Client: The site I want to cover mixes exposed greasy side chains with many lysines. How does a small helical binder bury the first while accommodating the second? The target is an effector-binding domain-containing protein from Oceanotoga teriensis.

Target sequence: MNESITIENVEPLKVASINYEGILKGANKFFPKIFKSIKGQNNGAPFFNYYFFDKNNQMAKIELCVPTNEIPNNNSIESKTIKGGLFLCKTHKGSYSNLQKSYEELTIYAEEHNLKLSTPWREIFVKGPGLFLKGNEDNYITLIQIPILEE

Starting minibinder: DDDDEDRSQLHNYLGMFDIMVDMHKRFADDDEDDEDRDEIREIIREFLEVILEEAEDQMSEEIRDLIREFLEDEGGDDYEEFLEELRDALERQ

Predicted complex (target, then binder):
């Protein structure tokens, strides 16, 4: 399995965003509001910016973020810059249900390299090839980025 | 990079729509219920109305007819079949 974990310096990123607190599954349906507010003018993949997640009850505190240079035309949608910095990164290929394995690998890597991980962390939904439900779940790509505390 | 700034309105709205369908599928599981399917159906309808209104002149007649037929079918047949037909028609355009 050719999966690489990298340490990247990530630039600050301008986004249109909505805060969400609740069952994680329910969050995705708010992205359409964001995309419509910027007239489809995103300049990067949408992502969740996690402040908290409890895997036992699936409760999450996140921001739904869409990279864009556009100012949202909806008052409930925030325009802001997400901080950059040093991130531990992994590309997850495959279904979202297998994501826990990727987080376990990241945790082991951080322990082995004495890295202190922080929040908020990102799950970036990289679009796979093809249109509209075309494609195998095995080809879905989720990029995980977790901030590293520097001292 | 600035090479995407000249994208047509059709391309922008189709990209937005495609991303939303993709994300919904990623979060679907074996116990997806009728309410979940109704939600995605309504998202599809909402975007198709916008695409037809804003980018109709960038579409073939075949694509316009497919969209209108889906929008007029209030009972809502299998949206996955519609999406396959739309994808095939877009590839022919």
């Amino acid at each position: 399995m050719n999966e690489s974990i990298t340490i990247e310096n990530v630039e600050p990123l301008k986004v249109a965003s909505i805060n969400y607190e609740g069952i994680l599954k329910g969050a995705n349906k708010f992205f359409p509001k964001i995309f419509k507010s910027i007239k489809g003018q995103n300049n990067g993949a949408p992502f969740f910016n996690y402040y908290f997640f409890d895997k036992n009850n699936q409760m999450a505190k996140i921001e739904l973020c869409v990279p864009t240079n556009e100012i949202p035309n909806n008052n409930s949608i925030e325009s802001k810059t997400i901080k950059g910095g040093l991130f531990l990164c992994k590309t997850h290929k495959g279904s979202y249900s297998n994501l826990q394995k990727s987080y376990e690998e990241l945790t082991i890597y951080a322990e082995e390299h004495n890295l202190k991980l922080s929040t908020p962390w990102r799950e970036i939904f990289v679009k796979g090839p093809g249109l509209f439900l075309k494609g195998n779940e095995d080809n879905y790509i989720t990029l995980i980025q977790i901030p590293i505390l520097e001292e | 990079d600035d090479d995407d700034e000249d994208r047509s309105q059709l391309h922008n709205y189709l990209g937005m729509f495609d991303i939303m369908v993709d994300m919904h599928k990623r979060f679907a599981d074996d116990d997806e219920d009728d309410e979940d399917r109704d939600e995605i159906r309504e998202i599809i309808r909402e975007f198709l109305e916008v695409i037809l209104e804003e980018a109709e002149d960038q579409m073939s007649e075949e694509i316009r007819d497919l969209i209108r037929e889906f929008l007029e079918d209030e009972g809502g047949d299998d949206y996955e079949e519609f999406l396959e037909e739309l994808r095939d028609a877009l590839e022919r355009q």

Consultant: Nonpolar groups generally need close-fitting partners, while charges need water or a polar counterpart. All the structures and effects here are computed predictions, judged at the interface rather than measured. Each step is compared with the reference, the best design so far.

Client: What does Y13H do, in the binder's first helix?

Consultant: The tyrosine only grazes target K39. With histidine, predicted binding is stronger, and this becomes the reference. H13 rests against target F35 and G40 and hydrogen-bonds to the G40 backbone, while binder V50 and E54 gain contacts too. The smaller ring probably fits closer to this loop.

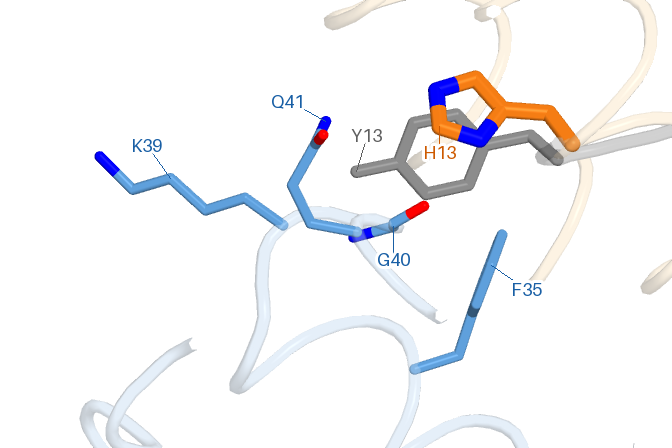
Y13H near target F35, K39, G40 and Q41, with the old binder laid onto the new pose, the old side chain gray, the new one orange and target residues blue. Only one of the repeated predictions is pictured each time, with dashes for its possible hydrogen bonds; the text goes by what most predictions agree on, which may be fewer bonds.

Client: And F47Q, in the second helix?

Consultant: F47 lies against target F31, P32 and F35. Predicted binding is far weaker with glutamine, and no reliable pose emerges. A polar amide is presumably a poor substitute for an aromatic ring on this greasy patch.

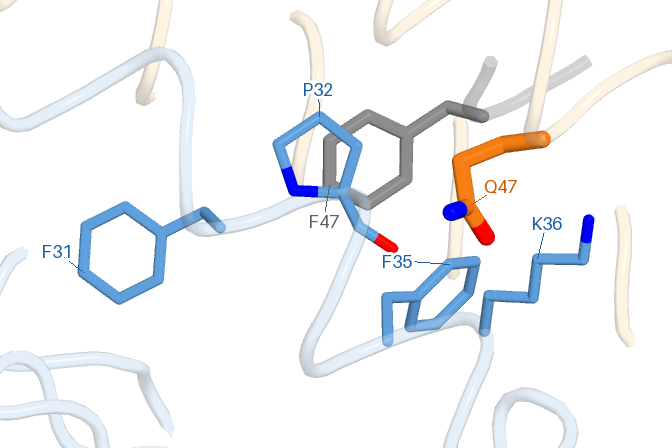
F47Q laid onto the earlier design's pose, beside target F31, P32 and F35.

Client: What about D22A, in the first helix?

Consultant: D22 leans on target Y140. The mutation leaves predicted binding essentially unchanged, so it is not kept. Alanine touches target Y96 and Y140, with contacts elsewhere both gained and lost. The carboxylate seems dispensable.

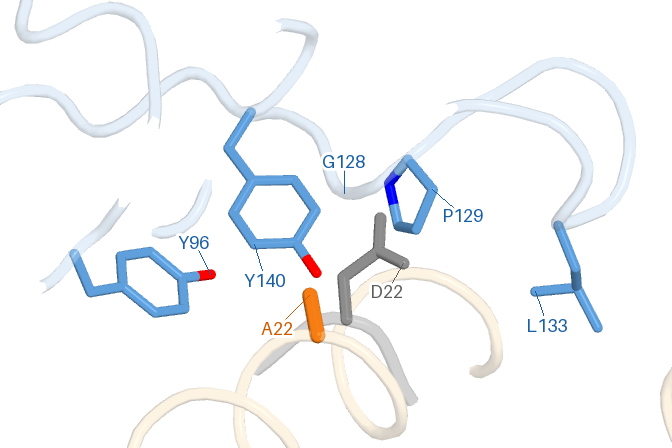
D22A with target residues including Y96 and Y140.

Client: How does L86S fare in the fourth helix?

Consultant: L86 sits against target F132, and serine gives weaker predicted binding. It still reaches F132, but binder R87 and L90 lose target L131. A small polar side chain probably covers the phenyl ring less well.

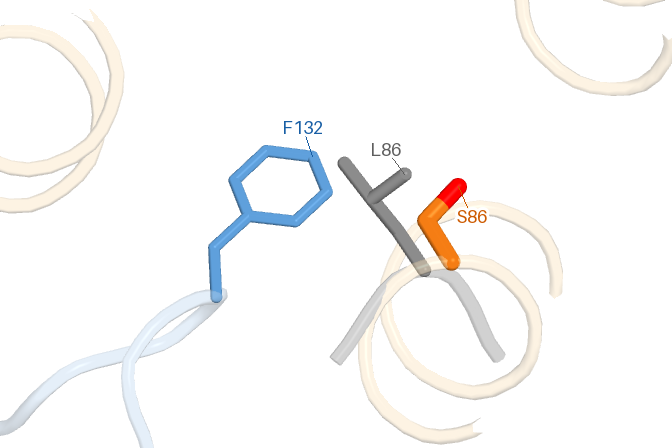
L86S beside target F132.

Client: What happens with N12L, early in the first helix?

Consultant: N12 hydrogen-bonds to target N42, including its backbone. Predicted binding weakens. Leucine finds no lasting contact, likely because a hydrocarbon has nothing to offer these polar groups.

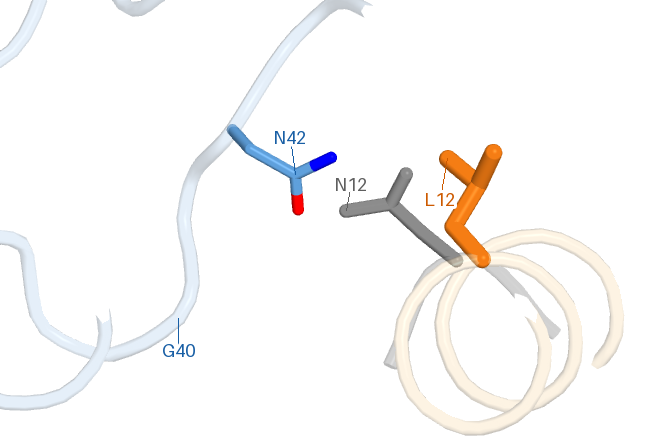
N12L near target G40 and N42.

Client: And D18H, further along that helix?

Consultant: D18 forms a salt bridge with target K127, touches L131 and F132, and hydrogen-bonds to the F132 backbone. Histidine makes predicted binding weaker. It holds no steady contact, and binder F17 and L86 lose target F132. The compact, negative aspartate may help organize this loop in a way a mostly neutral ring cannot.

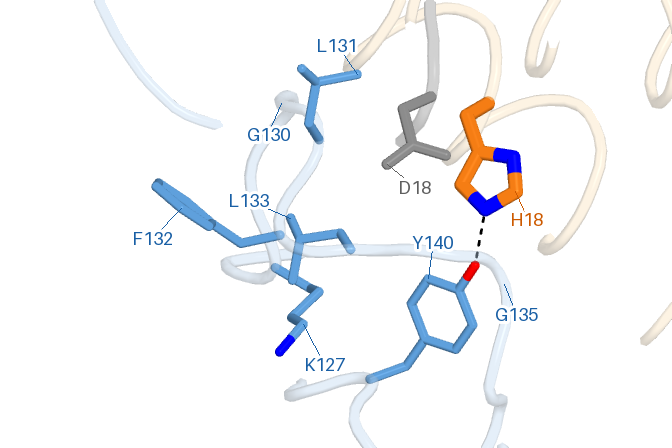
D18H with target residues including K127, L131 and F132.

Client: What if N12S and F27I come together?

Consultant: N12 has those hydrogen bonds to target N42, and F27, at the helix's other end, meets target L24, N28, F48 and Y96. Predicted binding stays about level, and the pair is not kept. Serine just brushes N42, while isoleucine retains L24, F48 and Y96 and trades N28 for K25. A small polar residue at 12 and a sizeable aliphatic one at 27 seem tolerable, though their effects could offset each other.

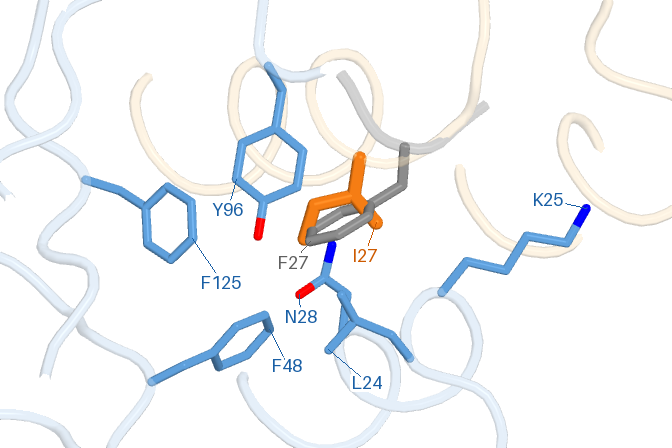
F27I among target L24, K25, N28, F48, Y96 and F125.

Client: Back at binder position 86, what about L86Q?

Consultant: The reference leucine contacts target F132. This time predicted binding is much weaker. Glutamine has no stable contact with the target. Taken with serine, that suggests the position needs nonpolar surface, and length alone cannot supply it.

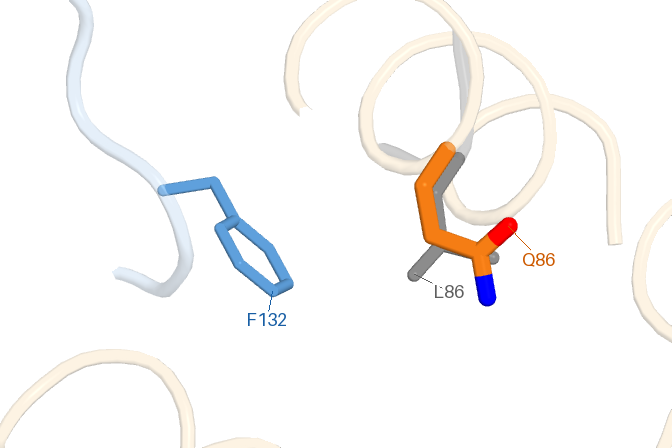
L86Q beside target F132.

Client: What does R26V do in the first helix?

Consultant: R26 lies along target Y96 and Y140 and hydrogen-bonds to T142. The result is weaker predicted binding. Valine still touches both tyrosines but cannot make the hydrogen bond, so arginine's reach and polar tip probably matter. Valine is also less at home in a helix.

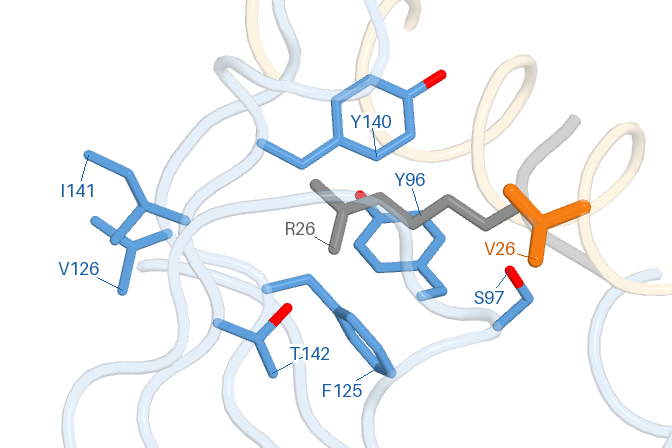
R26V with target residues including Y96, Y140 and T142.

Client: And I40Q, in the second helix?

Consultant: I40 has no persistent contact with the target. Predicted binding comes out stronger, and the new reference carries Y13H and I40Q. Glutamine makes no steady contact either, so the contacts do not explain the gain. An effect on the binder's own helices is possible.

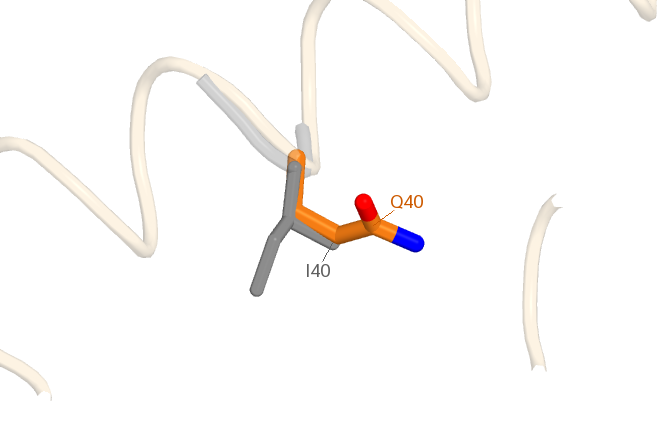
I40Q, with no target residue close enough to be drawn.

Client: What about F27A?

Consultant: In this reference, F27 nestles among target L24, N28, F48, Y96 and F125. With alanine, predicted binding is weaker. It touches only target L24 and K25, leaving the aromatic residues behind. Since isoleucine still reaches F48 and Y96, hydrophobic bulk may matter more than the ring itself.

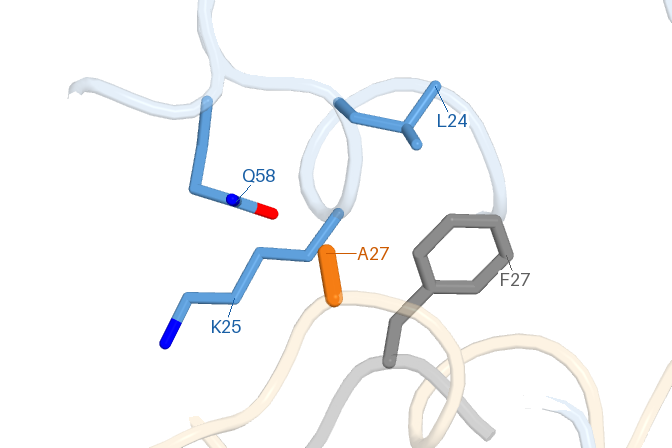
F27A near target L24, K25 and Q58, with the old binder laid onto the new pose.

Client: How about the charge reversal E84R, in the fourth helix?

Consultant: E84 makes no regular contact with the target. Predicted binding hardly moves, and the reference stays. Arginine finds no partner either, although binder F17 and D18 shift some contacts from target F132 to L133. Charge here seems to matter little.

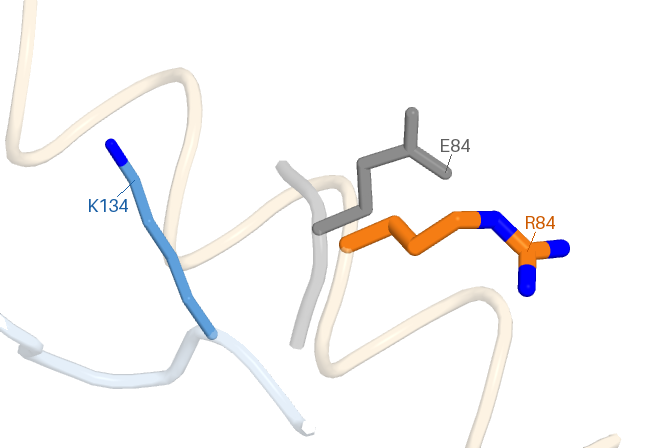
E84R near target K134.

Client: What do M20V and M23L do together in the first helix?

Consultant: M20 touches target F31 and P46, and M23 touches target N28, F31, F48 and F125. The pair strengthens predicted binding and joins Y13H and I40Q in the reference. V20 barely reaches F31, while L23 keeps N28, F31 and F125. Binder L14 gains target F132, and F17 and D18 shift toward L133, but E84R shows that shift without benefit. Shorter, less flexible side chains may seat the helix better, though neither mutation can be credited alone.

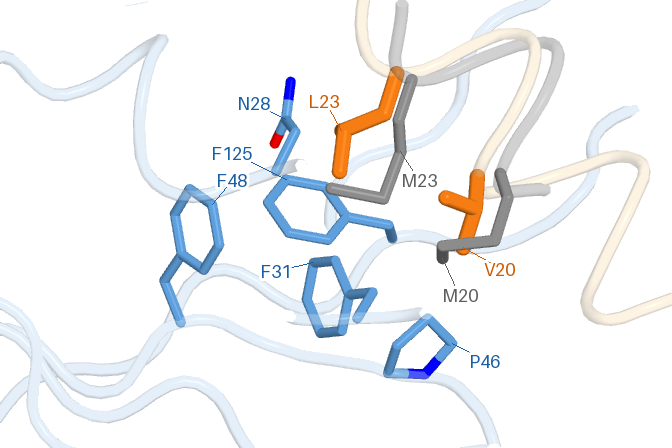
M20V and M23L with target N28, F31, P46, F48 and F125.

Client: And V50L combined with E84R?

Consultant: V50, in the second helix, rests on target F35 and K36, while E84 has no steady partner. Predicted binding is far weaker. L50 additionally reaches target K39 and R84 stays unengaged, but binder H13 and R26 lose hydrogen bonds to the target backbone. Because E84R alone is neutral on the previous reference, leucine is the likelier cause, perhaps by wedging the surfaces apart.

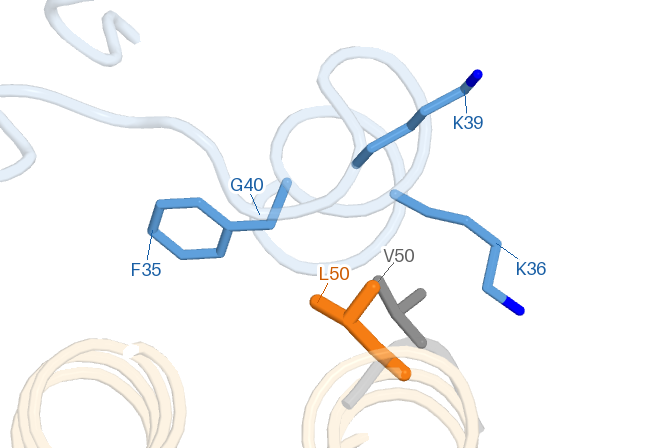
V50L with target F35, K36, K39 and G40.

Client: What about H24A, in the first helix?

Consultant: H24 only skims target N28. Alanine gives weaker predicted binding. It skims N28 too, but binder R26 loses its hydrogen bonds to the backbone of target V126 and I141. The histidine may therefore help indirectly, by keeping the helix positioned.

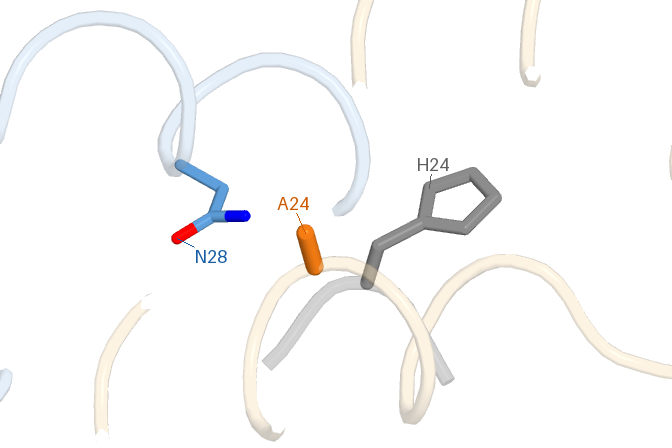
H24A beside target N28.

Client: What happens with E39F and E46R, both in the second helix?

Consultant: E39 lies against target K29, and E46 touches target P32 and forms a salt bridge with K33. Predicted binding is very much weaker, with no trustworthy pose to inspect. Removing two negative charges and adding a positive one beside lysines is plausibly unfavorable, but the blame cannot be divided.

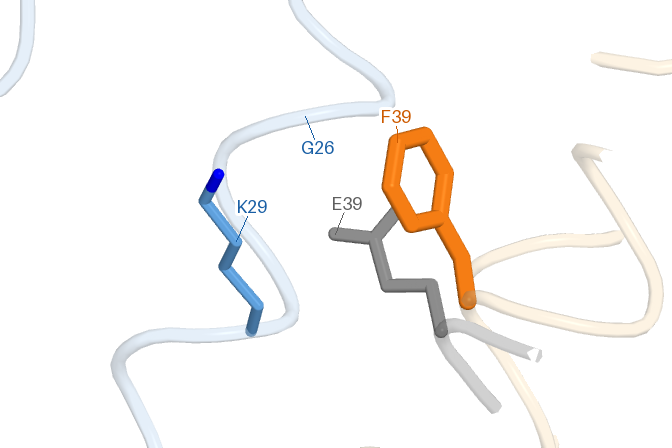
E39F near target G26 and K29.

Client: And Q9R, near the start of the first helix?

Consultant: Q9 has only a glancing contact with target Q41. There is no real change in predicted binding, so glutamine stays. Arginine's contact is equally faint, suggesting an edge position with little influence.

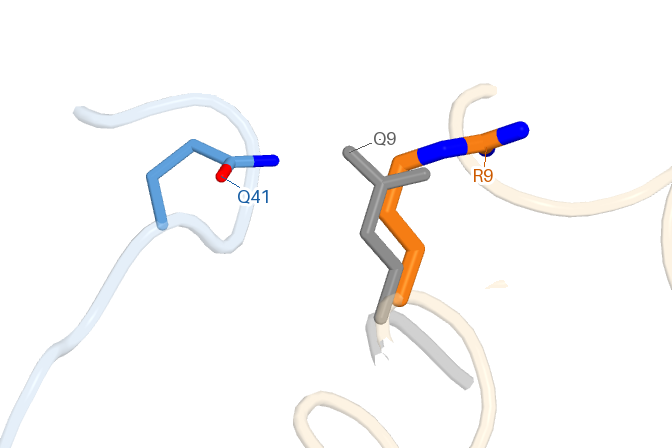
Q9R beside target Q41.

Client: What does F47Q do on the present reference?

Consultant: F47 still covers target F31, P32 and F35. Once again, predicted binding is far weaker. Glutamine keeps only F35, binder H13 loses target F35 and its hydrogen bond to G40, and binder M16 loses target V66. The ring appears to support the neighboring helix's fit as well as its own.

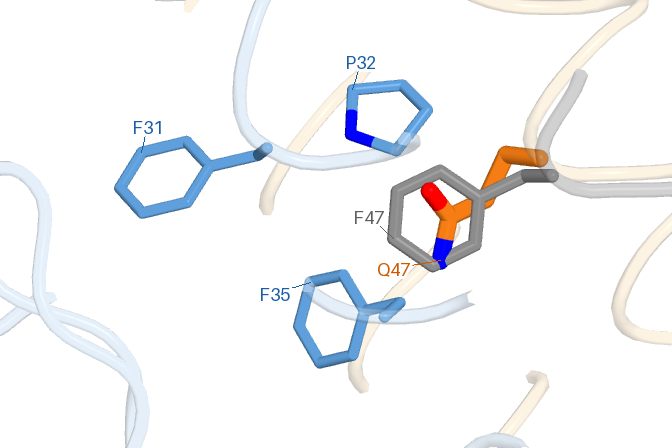
F47Q with target F31, P32 and F35.

Client: Which design comes out best overall?

Consultant: The one carrying Y13H, M20V, M23L and I40Q. Its predicted binding is far stronger than the starting design's, and its interface is modelled with confidence.

Final sequence: DDDDEDRSQLHNHLGMFDIVVDLHKRFADDDEDDEDRDEQREIIREFLEVILEEAEDQMSEEIRDLIREFLEDEGGDDYEEFLEELRDALERQ

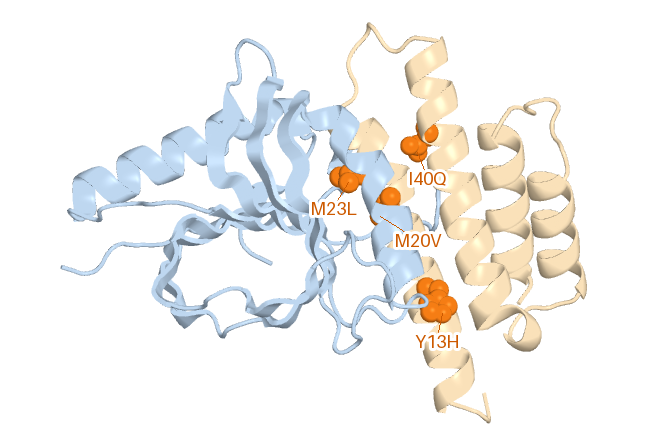
The whole final complex, with the target pale blue, the binder pale orange and side chains that differ from the start as orange spheres.

Client: So what does this target want from a binder?

Consultant: The predictions favor nonpolar cover in three places: phenylalanine at binder 47 over target F31, P32 and F35, a bulky hydrophobe at 27 against target F48 and Y96, and leucine at 86 by the target loop bearing F132 and L133. Between them, they favor the compact pair V20 and L23, with valine probably the better size at 50.

Around those patches, they favor well-placed polar groups: binder H13 at the target G40 backbone, N12 at target N42, D18 at target K127, and R26 reaching target T142 and the nearby backbone. Binder E39 and E46, tested only together, are best left acidic opposite target K29 and K33. H24 and Q40 are favored despite little or no direct contact, while binder positions 9, 22 and 84 tolerate the changes tried.

They argue against polar residues at binder 47 or 86, alanine at 24 or 27, and replacing the polar partners at 12, 18 or 26 with side chains that lack their charge or hydrogen bonding. Extra bulk at 50 also looks risky, even though it reaches more of the target.